The target is a type II toxin-antitoxin system RelE/ParE family toxin from Streptomyces.

Target sequence: MYKLRYSPPVEAVWDSLPDQARDEFTRAIAAACDDPWKHTKPRGEDPRDVRRILHLQHTVAGLLIMEAATFGRIYVDSLDYLS

Starting nanobody, numbered sequentially along the chain: QVQLAESGGGLVQPGGSLRLSCSASGGLSGLIRLGWYRQAPGKQRELVASINGVDPSKTNYADSVKGRFTISRDNVEKRVYLEMNNLKPEDTAVYYCNAERVFSEYWGQGTQVTVSS

All structures and outcomes here are computed predictions, and none has been tested by experiment.

## Round 1

The starting nanobody is the first template, the best design so far. Its I32, in CDR1, packs against target L4 and A30. Its F103, in CDR3, lies against target Y6, V10, E11 and W14, with a backbone hydrogen bond to Y6. What do I32L and F103Y do together?

Result: The variant is predicted to bind far worse, with no reliable pose. Moving a branch and adding a hydroxyl are modest changes, so at least one site may demand a close fit.

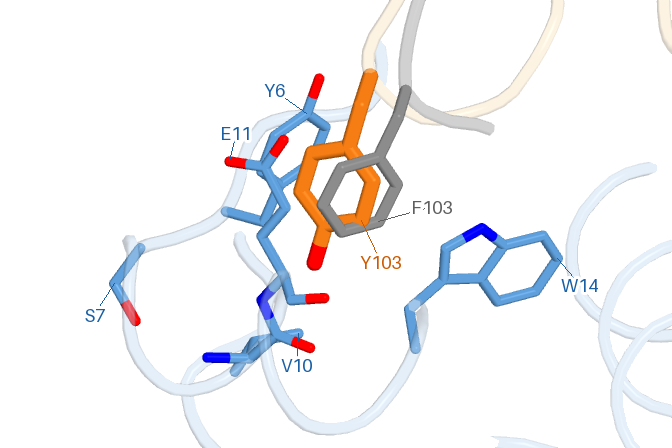
F103Y laid onto the template's pose near target Y6, V10, E11 and W14, with the old side chain gray, the new one orange and target residues blue. Each close-up shows one of several predicted models, with close polar atoms joined by dashes; the text follows the consensus of the predictions, so the two can differ.

## Round 2

In CDR3, N98 only grazes target K3, while F103 rests on Y6 and the helix bearing W14. How does N98K with F103L fare?

Result: Predicted affinity falls sharply, and the binder cannot be placed with confidence. Lysine could repel target K3 and leucine lacks the ring's broad face, but either could be responsible.

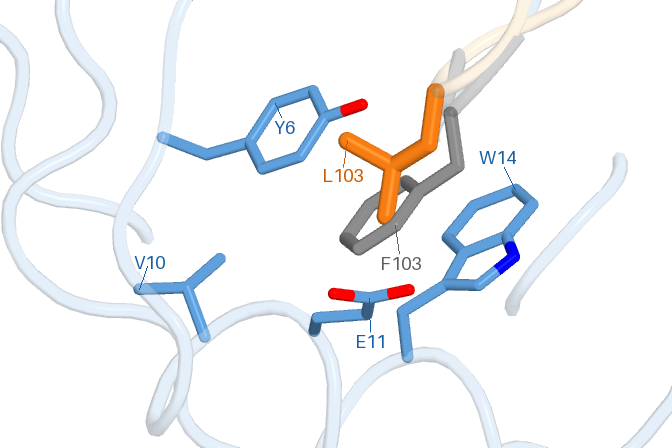
F103L laid onto the template's pose beside target Y6, V10, E11 and W14.

## Round 3

Binder V102, in CDR3, touches target W14 and F25, and neighbouring F103 also touches W14. What follows from V102G with F103L?

Result: This is expected to be a much weaker binder, and its position is uncertain. Both replacements remove nonpolar surface, which probably leaves the target's aromatic patch poorly covered.

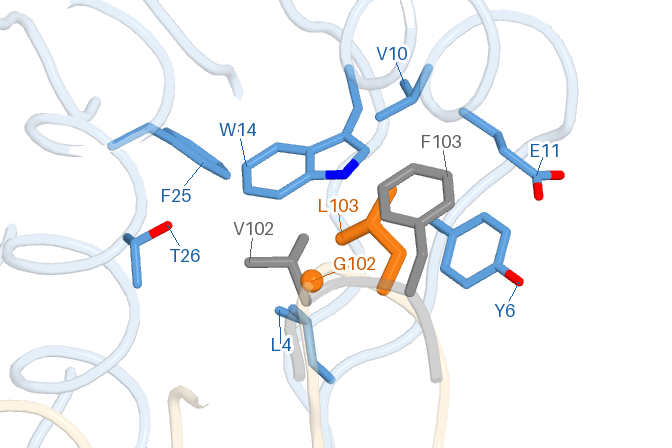
V102G and F103L near target Y6, V10, W14 and F25.

## Round 4

N52, in CDR2, hydrogen-bonds to target D34 and the backbone of A30. What if N52H accompanies F103V, at the ring that meets target Y6 and W14?

Result: The pair is predicted to diminish binding greatly, leaving no dependable pose. Histidine may not reproduce the amide's bonding geometry, and valine may be too short, though their effects cannot be separated.

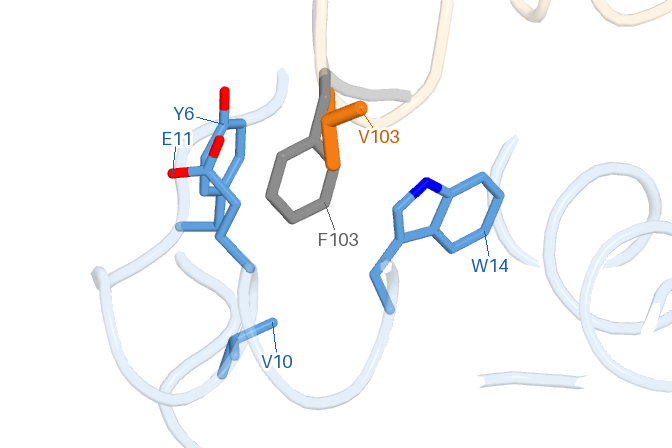
F103V beside target Y6, V10, E11 and W14.

## Round 5

V54, in CDR2, leans on R27 in a target helix, and binder N98 brushes target K3. What is the effect of V54L with N98S?

Result: These replacements are expected to hurt badly, and no convincing pose emerges. The light contacts of the original residues do not explain so large a loss.

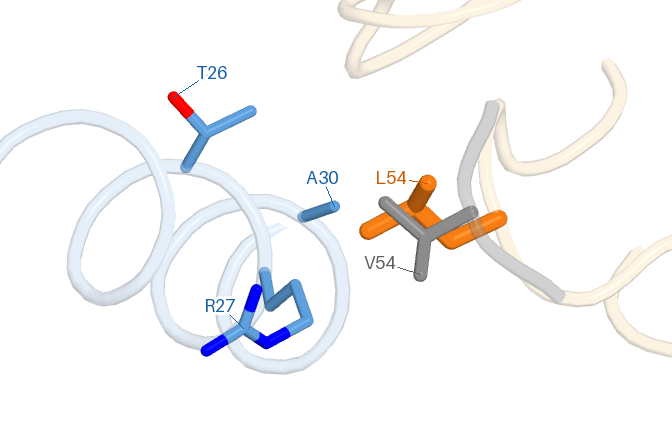
V54L near target T26, R27 and A30.

## Round 6

Binder I32 sits against target L4 and A30, while E100, in CDR3, packs on target K3 and forms a salt bridge with it. How do I32D and E100D compare with the template?

Result: Predicted affinity drops steeply, with no trustworthy pose. Burying a charge at position 32 is probably costly, and the shorter acid at 100 may struggle to reach K3.

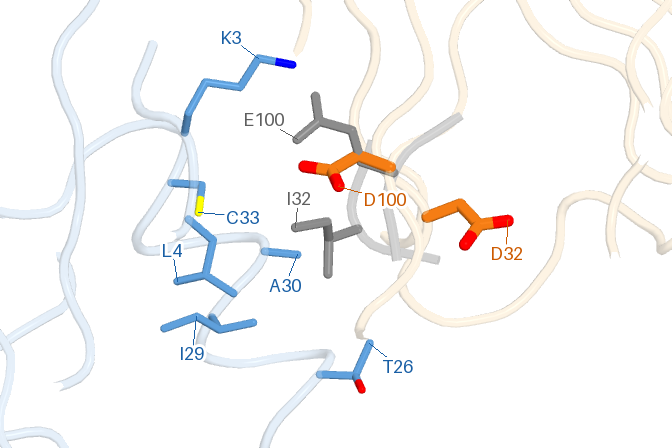
I32D and E100D laid onto the template's pose near target K3, L4, I29 and A30.

## Round 7

Binder I32 meets the target between strand residue L4 and helix residue A30. What does I32F do alone?

Result: It is predicted to bind far worse. The ring keeps L4 and A30 and adds target I29 and C33, while binder N52 loses its hydrogen bond to the A30 backbone. The extra bulk may shift the neighbouring loops, so touching more residues need not mean fitting better.

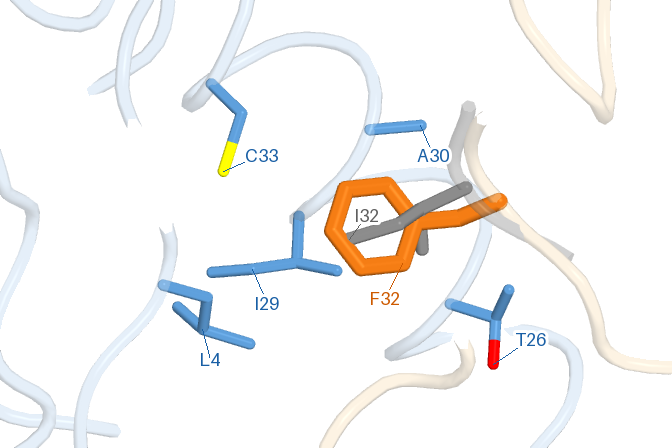
I32F among target L4, I29, A30 and C33.

## Round 8

At the same contact with target L4 and A30, what happens with I32P?

Result: A much weaker binder is expected, with no well-defined pose. Proline has less reach and constrains the CDR1 backbone. Together with round 7, this suggests that the site needs isoleucine's shape as well as its nonpolar character.

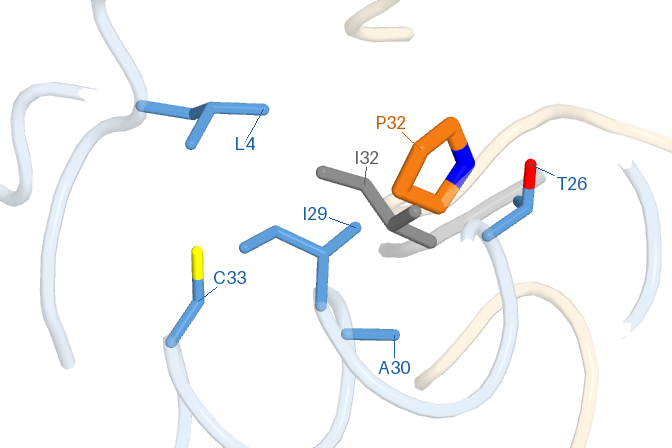
I32P near target L4, I29, A30 and C33.

## Round 9

Binder F103 covers target Y6, V10, E11 and W14. What does F103Q do by itself?

Result: Glutamine is predicted to diminish binding severely, and the pose becomes unreliable. A flexible polar amide is probably a poor match for this largely nonpolar surface. Here the loss can be assigned to position 103 alone.

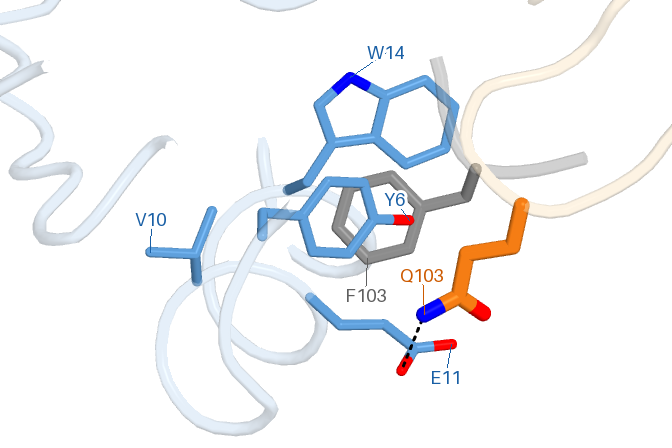
F103Q beside target Y6, V10, E11 and W14.

## Round 10

In CDR2, S50 scarcely reaches target M1, and V54 rests on target R27. What comes of S50D with V54L?

Result: The variant is predicted to bind worse. D50 packs on M1, and L54 touches A30 as well as R27. However, binder N52 loses its hydrogen bond to target D34, and E100 stops packing on target K3. The new contacts may come at the cost of a slightly displaced binder.

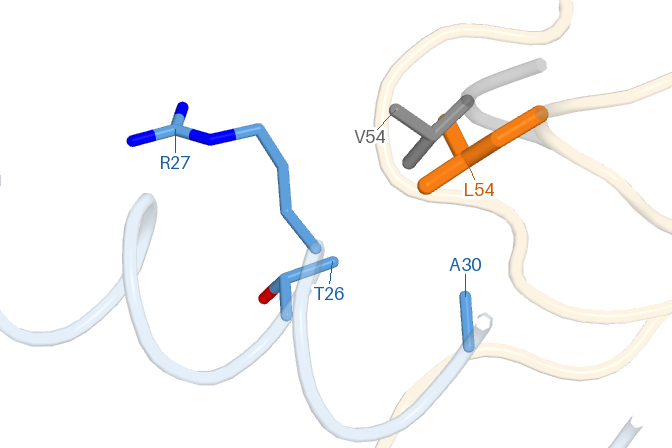
V54L against target R27 and A30, with T26 nearby.

## Round 11

Binder N52 offers hydrogen bonds to target D34 and the A30 backbone. How does N52P fare?

Result: Predicted affinity falls. P52 makes only glancing contact with D34. Proline cannot donate a hydrogen bond and may also bend CDR2, either of which could loosen its hold on the helix.

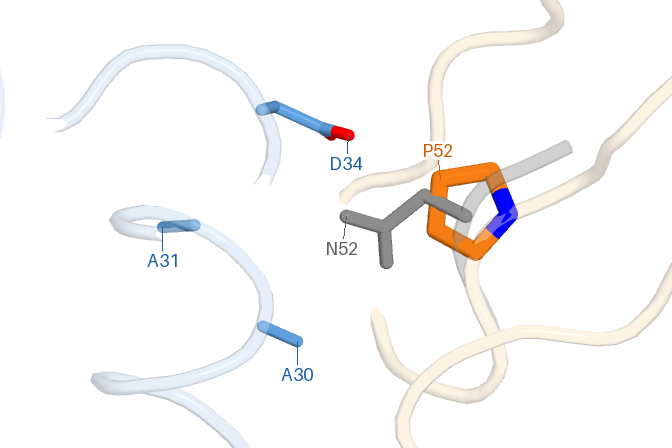
N52P near target A30, A31 and D34.

## Round 12

R33, in the binder's CDR1, packs on target M1 and hydrogen-bonds to the Y2 backbone, while lying close to the like charge of K3. What does R33G do?

Result: It is expected to hurt greatly, and no pose can be trusted. Any relief from repulsion seems outweighed by losing the side chain that holds the target's N-terminus.

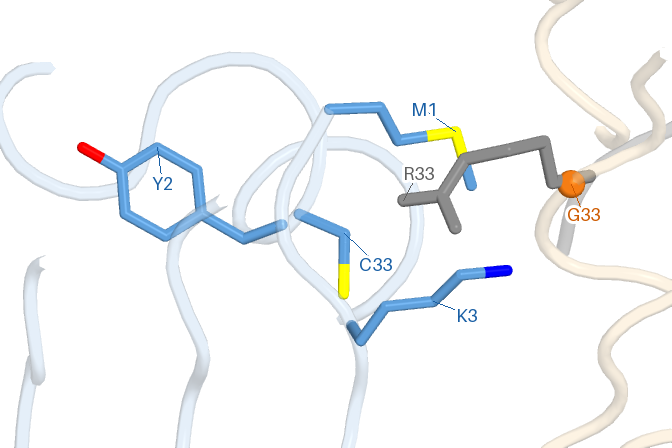
R33G near target M1, Y2 and K3.

## Round 13

Binder I32 contacts target L4 and A30, and S104, in CDR3, just skims target Y6. What is the outcome of I32T with S104V?

Result: The design is predicted to bind much worse and has no settled pose. Threonine keeps isoleucine's branching but is smaller and polar, which probably suits this site poorly. S104V may also contribute.

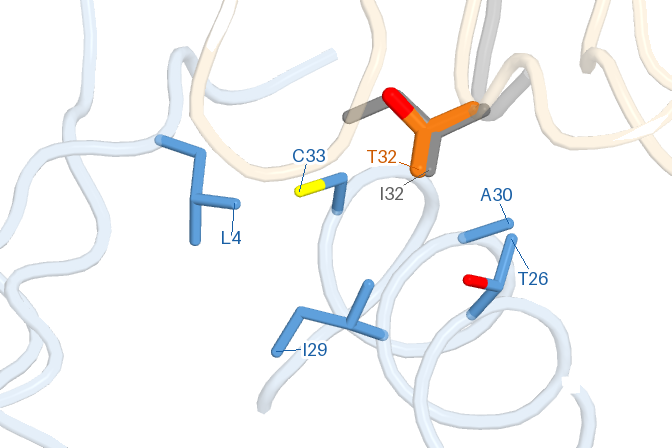
I32T near target L4, I29, A30 and C33.

## Round 14

Binder R33 reaches target M1 and the backbone of Y2. What follows from R33P?

Result: Predicted affinity plunges, and the binder's placement is unclear. Like glycine, proline lacks arginine's reach and hydrogen-bond donors, and it may distort the backbone too.

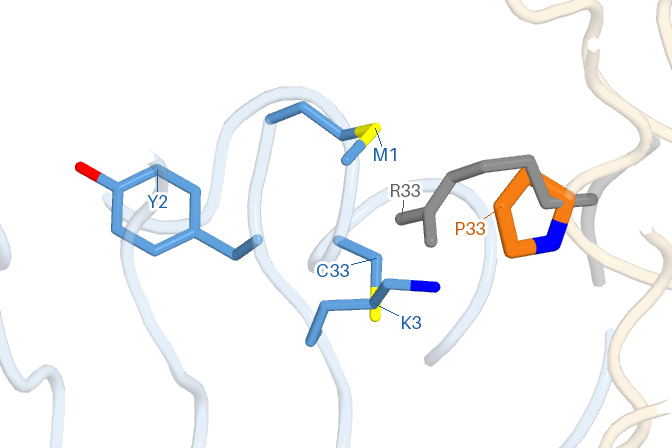
R33P laid onto the template's pose near target M1, Y2 and K3.

## Round 15

Binder V102 lies against the helical target residues W14 and F25. How does V102P compare?

Result: Proline is predicted to boost binding, and this variant becomes the template. P102 keeps W14 and F25 and adds target T26 and I29. Its ring probably fills this nonpolar hollow while steadying CDR3.

Contacts shift elsewhere too. Binder F103 trades target E11 for F25, K58 meets target D34, and N60 meets target M1. Binder N52 loses its bond to D34, and V54 leaves target R27.

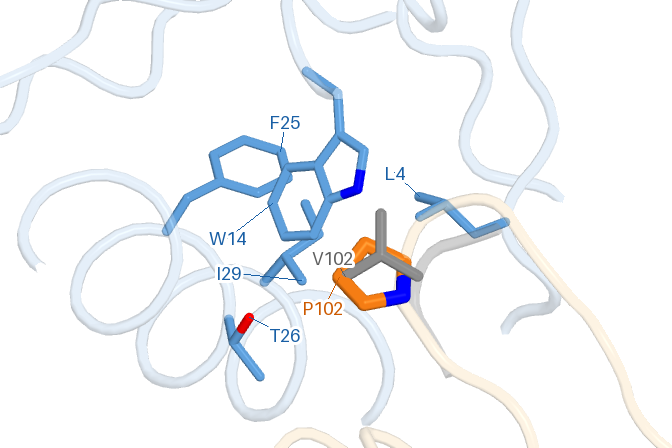
V102P among target W14, F25, T26 and I29.

## Round 16

L31, in the binder's CDR1, hardly touches target T26, and P56, in CDR2, has no lasting target contact. What do L31F and P56G do to the template carrying P102?

Result: A stronger binder is expected, and both replacements join the template. Neither new residue touches the target consistently. Binder N52 regains its bond to target D34 and V54 returns to R27, while both lose their contacts with A30, and N60 leaves target M1. The benefit may come from loop shape, but the contacts do not explain it or show which replacement matters.

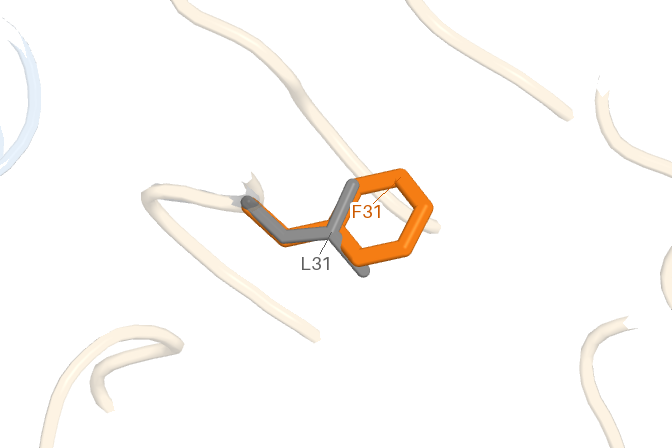
L31F, with no target residue close enough to be drawn.

## Round 17

K58, in CDR2, packs against target D34. What is the effect of K58L?

Result: It is expected to hurt, so lysine stays. L58 still touches D34, but framework residue L47 loses contact with target F71. A positive side chain probably suits the acidic neighbour better, even though no salt bridge is modelled.

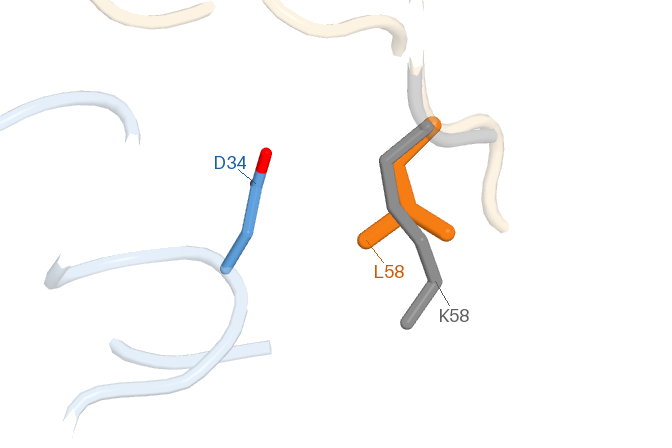
K58L beside target D34.

## Round 18

In the template, R33 still packs on target M1 and bonds to the Y2 backbone, close to positive K3. What happens with the uncharged replacement R33M?

Result: The variant is predicted to bind far worse. M33 keeps the M1 packing but lacks the bond to Y2, and binder P102 loses target I29. New contacts from binder V54 to target A30, K58 to the D34 backbone and N60 to M1 do not compensate. As with glycine and proline, the missing hydrogen bond is a likely cause.

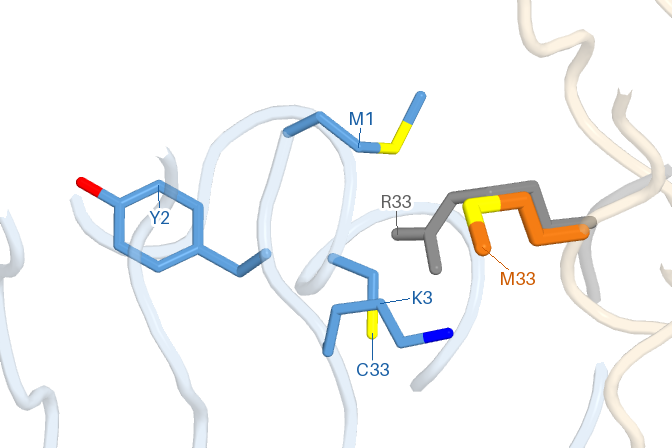
R33M near target M1, Y2 and K3.

## What the predictions favor

The best design is the round 16 template, carrying L31F, P56G and V102P. It is predicted to bind far better than the starting nanobody, with moderate confidence in the modelled interface.

Final sequence: QVQLAESGGGLVQPGGSLRLSCSASGGLSGFIRLGWYRQAPGKQRELVASINGVDGSKTNYADSVKGRFTISRDNVEKRVYLEMNNLKPEDTAVYYCNAERPFSEYWGQGTQVTVSS

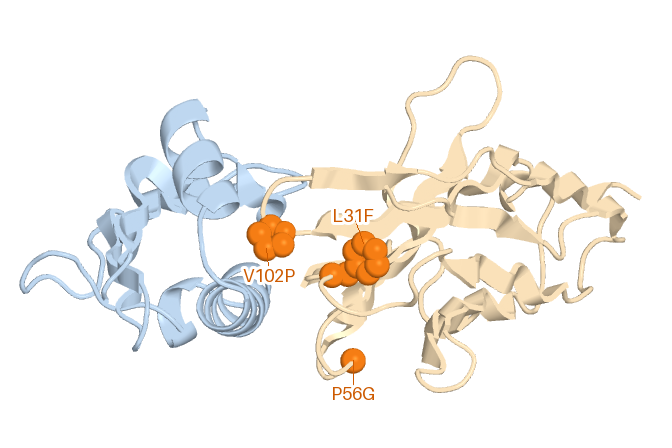
The final complex, with the target pale blue, the binder pale orange and the side chains that differ from the start shown as orange spheres.

The predictions favor close nonpolar packing from CDR3: proline at 102 against target W14, F25, T26 and I29, and phenylalanine at 103 against L4, Y6, V10, W14, F25 and V76. In CDR1, they favor isoleucine at 32 against target A30, and arginine at 33 to bond with the Y2 backbone despite nearby K3.

Polar partners complete the interface. Target D34 appears to suit a hydrogen-bond donor at binder position 52 and lysine at 58. Target K3 keeps salt bridges with binder E100 and E105 and a hydrogen bond with Y37, although none of these is tested alone.

The changes to avoid are a bulkier ring or proline at 32, loss of arginine at 33, proline at 52, leucine at 58 and a polar side chain in place of the ring at 103. Extra contacts alone are a poor guide, since several variants gain them while predicted affinity falls.